Q: An aspartate in one of the target's loops meets histidine, arginine and leucine side chains from the binder. The target is a pentapeptide repeat protein from Streptomyces sp. TLI_146, and the binder is an 80-residue minibinder.

Target: MGTAVVAAVGALVFNALSAASTSSQIEVTRQGQVTERFSKAVEHLGSAGIDVRLGGVYALGRVMRDSPPDQASVVEVLSAFVRNKAGTAADSVADAPAARAAVRQPGTDMKAALSVLARRNPKHDAPGQRTDLTRTNLSGFDLRGMDLHDADLGGADLRGANLRVVNLSGADLGFANLTGADLLLADLRGAQAFGAKFTDARLDDAHLENARLLDLTGAHVNEGTTGLQGRRP

Starting binder: SELEELKRRLEELKREVERHERENPEEPAFFAIMNRSIAHLEERLEKGGDPENLRFLIETLEELLEIFEDFVEEKRREEQ

Co-folded model of the target and the binder:
Amino acid sequence: MGTAVVAAVGALVFNALSAASTSSQIEVTRQGQVTERFSKAVEHLGSAGIDVRLGGVYALGRVMRDSPPDQASVVEVLSAFVRNKAGTAADSVADAPAARAAVRQPGTDMKAALSVLARRNPKHDAPGQRTDLTRTNLSGFDLRGMDLHDADLGGADLRGANLRVVNLSGADLGFANLTGADLLLADLRGAQAFGAKFTDARLDDAHLENARLLDLTGAHVNEGTTGLQGRRP
Amino acid sequence: SELEELKRRLEELKREVERHERENPEEPAFFAIMNRSIAHLEERLEKGGDPENLRFLIETLEELLEIFEDFVEEKRREEQ
Repeated sequence: MGTAVVAAVGALVFNALSAASTSSQIEVTRQGQVTERFSKAVEHLGSAGIDVRLGGVYALGRVMRDSPPDQASVVEVLSAFVRNKAGTAADSVADAPAARAAVRQPGTDMKAALSVLARRNPKHDAPGQRTDLTRTNLSGFDLRGMDLHDADLGGADLRGANLRVVNLSGADLGFANLTGADLLLADLRGAQAFGAKFTDARLDDAHLENARLLDLTGAHVNEGTTGLQGRRP
Repeated sequence: SELEELKRRLEELKREVERHERENPEEPAFFAIMNRSIAHLEERLEKGGDPENLRFLIETLEELLEIFEDFVEEKRREEQ
């Protein structure tokens, strides 16, 4: 084998090995950058500064877009962030009749977290994953126009919440307490409401098509409420 | 008439929502909510419902658009 042929083969092998090594290094670097961004964003959620927490929320939104396999973890983190900001249902007075909670305003960070969760691509969720707001104290919150579609609000305390124009389509409201909640113009299409309490809730002009196990005892409806299908307060 | 005034007010709100939708394409869920609610109110106005009730519904949506404007401004400030 001549010297020129040996050198040519050696160069071809070297170039192939260099290209393969470079491609592997790019992928490892990319994964490390996503992992670092994820960890940094989570740290920012714990900050005392709302501006830093808000930046963390949006950074997690970008992690979901850049790395769909990480979406399940981001959804869990953002759901926990919202639950932590709101508190647990155990922290509130259970079954207070028609009580109106003091008005609570969600911070911009909490609203941003819910927005990021709402606009995600559900195809990248873990099987059966939902925004998990189960047993969360949302009583008295001003949640007007928020998008909570397909969220799991099982056992949540929503007493006296301002839910005007909220999107609760497909949500799980099992055993949620909506006593005295204002659901004017709310979208409840396809929601599951087994055991939920709607006493003194306002459902005027709300949309109830295909809602399941909805007990409207003590609720208020008007001629603009759609999808009643024989269900009456 | 009062109903005709409310119809014009709702049409103005609809135009403002359309403008904000063009300016904020990353918030499609909010505009889906607003557009559905506006369509519902248009139907209620055609049926000639109680003007005071209809005014309250329109005002509710107008307030919601203002809340959205504040949210977008805060979001833009944090991204800069």

How do they fit together?

A: All structures and outcomes here are computed, not measured. That aspartate is D205. The binder's second and third helices lie across the target's loops, and the third reaches on to a helical region around Y58 and T108. Each mutant is compared with its parent, the best design so far.

Q: Binder R44, in helix 2, forms salt bridges with target D205 and E223, while L41 grazes L185. What is the predicted outcome of L41I with R44T?

A: A large reduction, with no reliable binding pose. Losing the salt bridges is a plausible cause, though this mutant cannot separate the mutations.

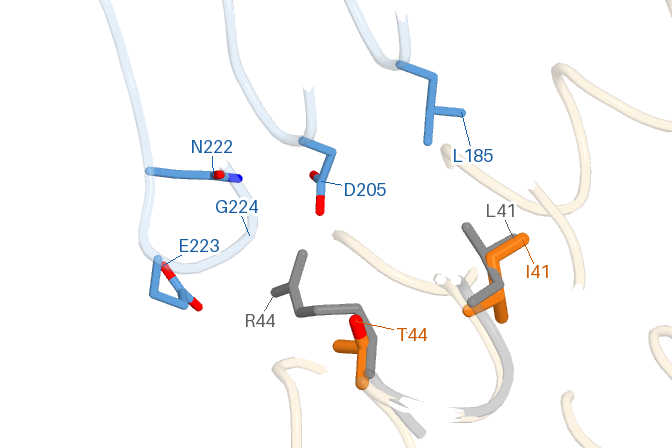
L41I and R44T near target L185, D205 and E223, with old side chains gray, new ones orange and target residues blue. Dashes in these pictures mark polar contacts in a single prediction; a bond that most other predictions lack is treated as absent in the text.

Q: In helix 3, T60 rests against target R164 and L184, and F71 against T108 and A112. Does T60I with F71L weaken or strengthen the grip?

A: It weakens the predicted grip greatly, leaving the pose uncertain. Isoleucine may crowd its spot, or leucine may cover less surface than the ring did.

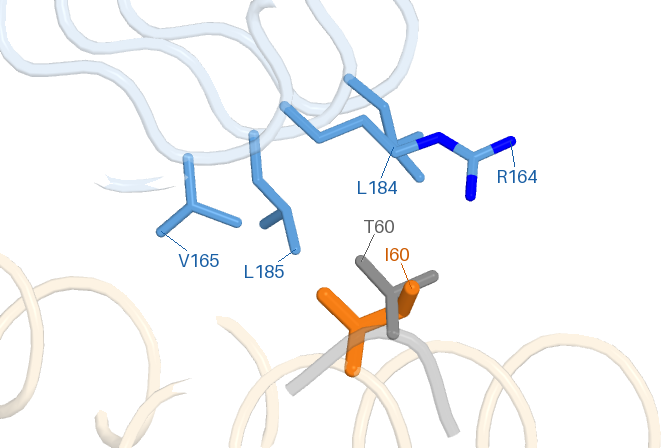
T60I near target R164, V165, L184 and L185.

Q: H40, in helix 2, hydrogen-bonds to target D205 and lies against L185, H207 and G224. Does H40T make the binder bind better?

A: No, it is predicted to bind far worse, and no convincing pose emerges. Threonine is probably too short to replace a ring that both fills space and reaches D205.

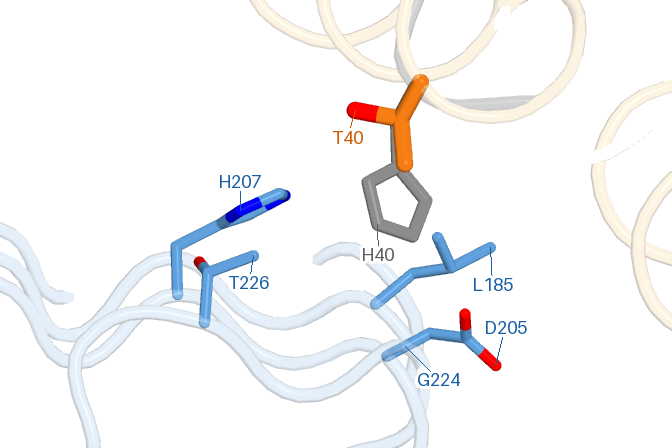
H40T near target L185, D205 and H207.

Q: Does H40L with L41S strengthen the hold, replacing that same histidine and the leucine that brushes target L185?

A: No, computed binding gets much weaker, again without a dependable pose. Leucine has bulk but cannot hydrogen-bond to D205, which may matter, although L41S could share the blame.

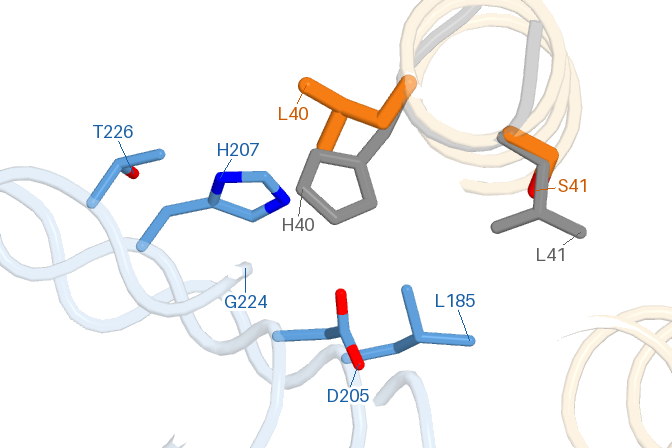
H40L and L41S near target L185, D205 and H207.

Q: Consider N53H, in helix 3, where the asparagine only skims target N222. Does it raise, lower or preserve binding?

A: It raises predicted binding greatly. H53 hydrogen-bonds to D205 and N222, so the ring seems to reach polar partners that asparagine misses. This mutant becomes the parent.

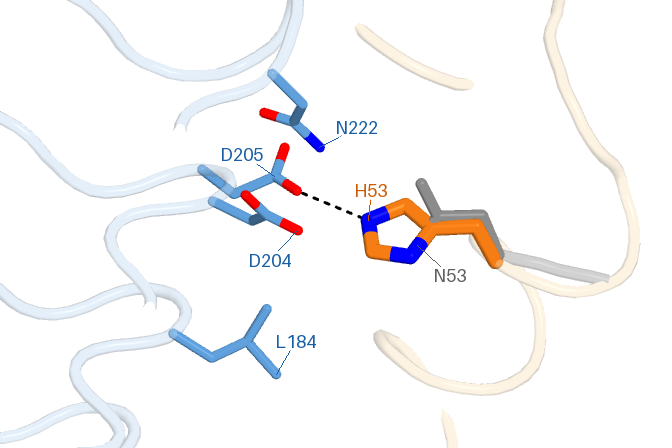
N53H near target D205 and N222.

Q: In this parent, R44 pairs with target D205 and E223 and touches G224. Would R44Y outcompete it?

A: No, it is expected to lose by a wide margin, and its placement is unresolved. Tyrosine is large but neutral, so the acidic residues presumably miss their positive partner.

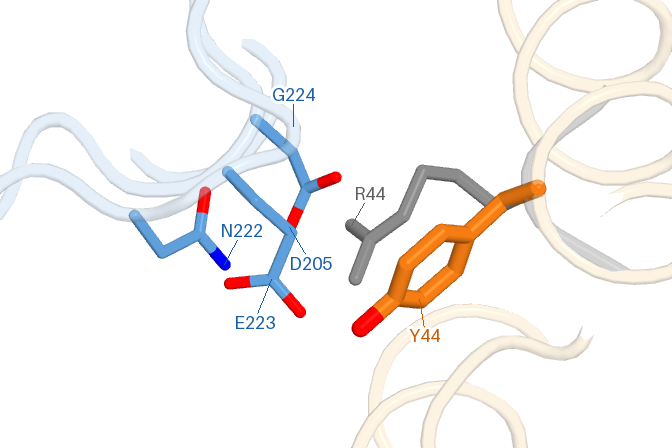
R44Y near target D205, E223 and G224.

Q: S37, in helix 2, makes only glancing contact with target V165. What is the outcome of S37L?

A: A large predicted reduction, with no trustworthy pose. The old contact does little to explain this, but there may be no room for leucine.

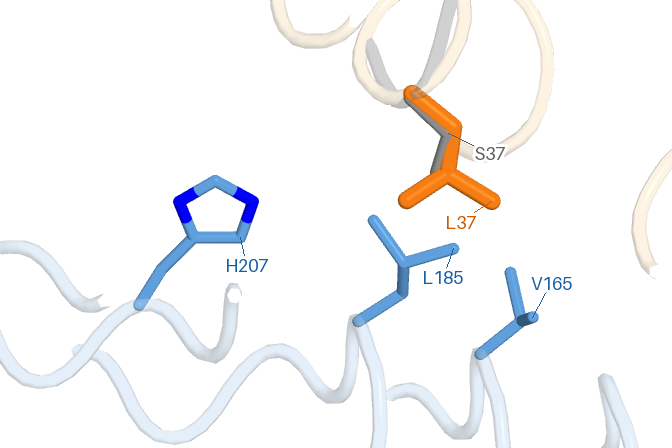
S37L near target V165, L185 and H207.

Q: R36, also in helix 2, forms a salt bridge with target D187 but sits near the positive R189. Does R36N weaken or strengthen the grip?

A: Neither, the modelled grip is essentially unchanged. N36 just brushes R189 and H207. Giving up an attraction and a repulsion together may roughly cancel. The parent keeps R36.

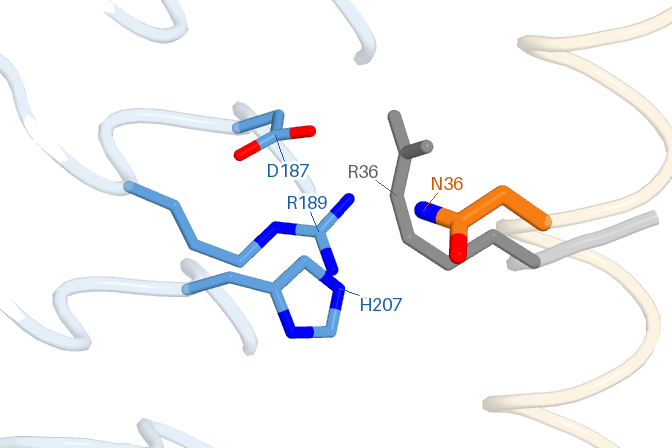
R36N near target D187, R189 and H207.

Q: Does R44H bind better, with histidine replacing the arginine that bridges to target D205 and E223?

A: No, predicted binding is far worse, and no pose is credible. Histidine is shorter and mostly uncharged at neutral pH, so it probably cannot sustain those bridges.

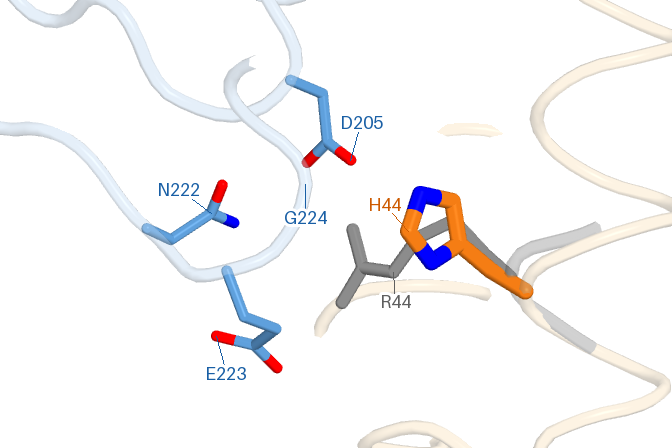
R44H near target D205, E223 and G224.

Q: Does R44S, putting a small polar residue by those same acids, strengthen the hold?

A: No, the computed hold is much weaker, with no settled pose. Aromatic and small replacements fare alike here, suggesting a need for arginine's charge and reach.

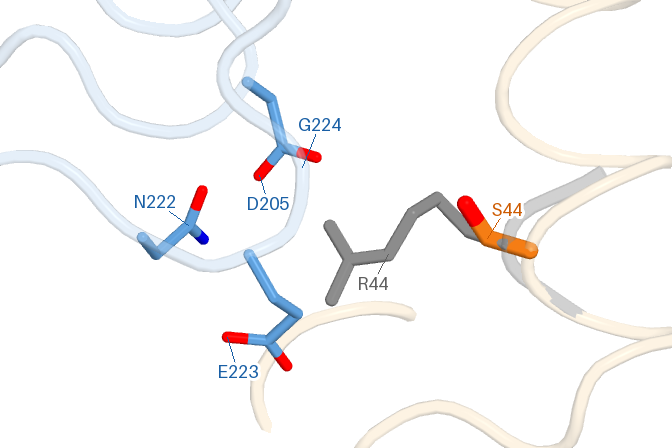
R44S near target D205, E223 and G224.

Q: Consider L64F, in helix 3, where leucine nestles against target R144, G145 and V165. Does it raise, lower or preserve binding?

A: It lowers predicted binding sharply and leaves the pose in doubt. Both residues are hydrophobic, so shape is the likely problem: a broad, rigid ring may not fit.

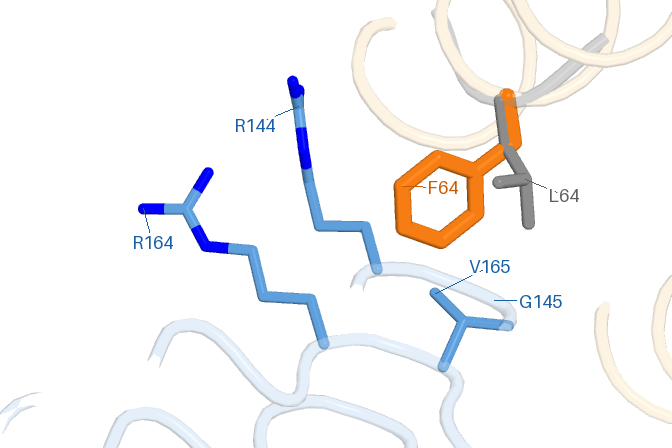
L64F near target R144, G145 and V165.

Q: T60 lies against target R164 and L184, while E74, further along helix 3, touches and hydrogen-bonds to T108. Would T60V with E74M outcompete the parent?

A: Plausibly not; the predictions look evenly matched. V60 lightly touches R164, V165, L184 and L185. M74 keeps contact with T108 without the hydrogen bond, and binder R36 gains contact with R189. Valine's similarity in size to threonine may help explain the tolerance. Neither mutation is kept.

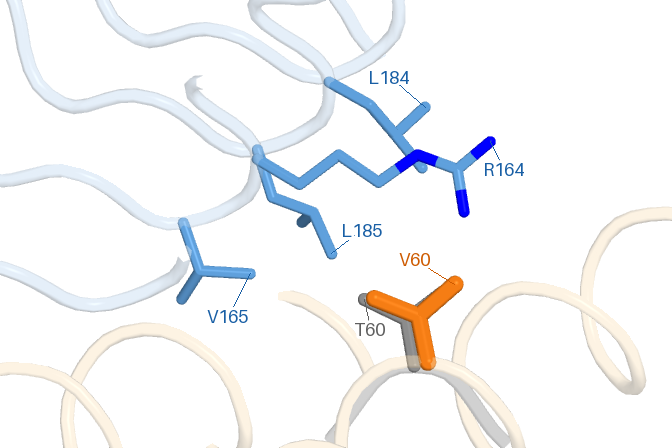
T60V near target R164, V165, L184 and L185.

Q: E27, in the loop before helix 2, forms a salt bridge with target R119. What is the outcome of E27I?

A: A large predicted reduction. I27 hardly meets R119, and the lost charge pair is the likely reason. Elsewhere, binder R36 trades packing against D187 for R189, and E74 no longer packs against T108.

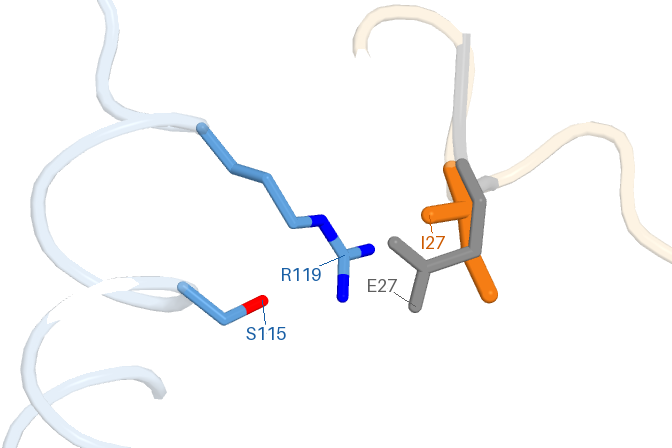
E27I near target S115 and R119.

Q: F56, in helix 3, lies against target R164, L184 and R202. Does F56E weaken or strengthen the grip?

A: It strengthens the predicted grip. E56 forms salt bridges with R164 and R202 while still touching L184, and binder T60 gains a hydrogen bond to R164. This arginine-flanked spot apparently suits a negative charge better than a nonpolar ring. The mutant becomes the parent.

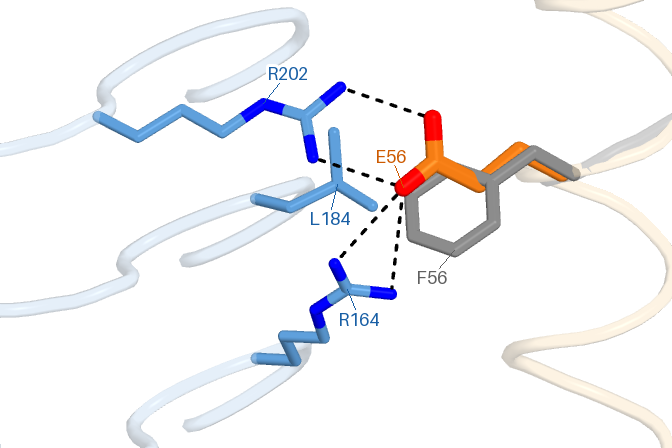
F56E near target R164, L184 and R202.

Q: A29, in helix 2, touches target D147. K75, in helix 3, rests on Y58, close to the positive R119. Does A29Q with K75V bind better?

A: Yes, predicted binding goes up. Q29 hydrogen-bonds to the backbone of A118 and contacts R119 and D147. V75 keeps the Y58 contact without lysine's charge, though binder E74 loses its hydrogen bond to T108. The added reach, the relieved repulsion or both could be responsible. Both mutations are kept.

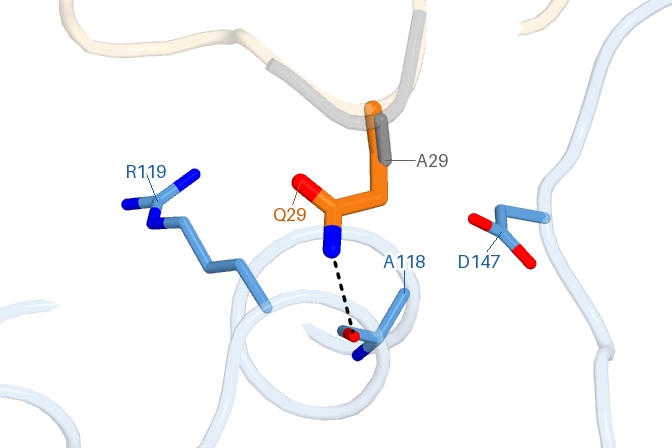
A29Q near target A118, R119 and D147.

Q: Which design is best overall?

A: The one carrying A29Q, N53H, F56E and K75V. It is predicted to bind far better than the start, with a confidently modelled interface.

Final binder: SELEELKRRLEELKREVERHERENPEEPQFFAIMNRSIAHLEERLEKGGDPEHLRELIETLEELLEIFEDFVEEVRREEQ

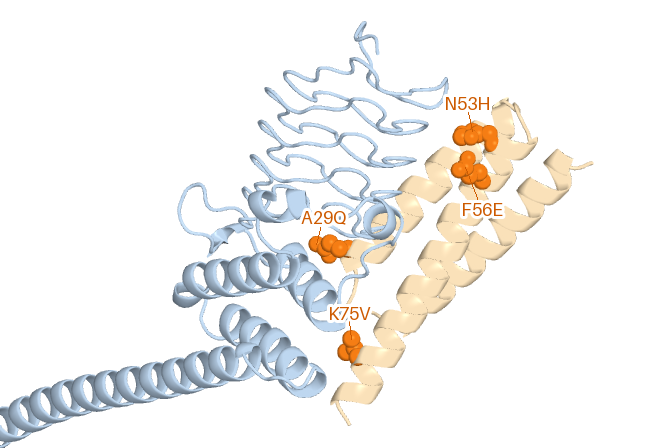
The final complex, with the target pale blue, the binder pale orange and side chains that differ from the start as orange spheres.

Q: What does this target want from a binder?

A: The predictions favor a polar cluster around target D205: histidines at binder positions 40 and 53 for hydrogen bonds, and arginine at 44, which also reaches E223. They favor glutamate facing the target's arginines, at 27 for R119 and at 56 for R164 and R202. Glutamine at 29 and valine at 75 are favored as a pair.

Between the polar contacts, binder L57, L61 and L64 cover a patch formed by target L184, L185 and V165, although only 64 is probed. Position 36 tolerates asparagine, and valine at 60 is tolerated together with methionine at 74.

The predictions argue against shortening H40, removing the charge at 27 or 44, and adding bulk at 37 or 64. Hydrophobic swaps help little in themselves here; matching the local charge and available space appears to count for more.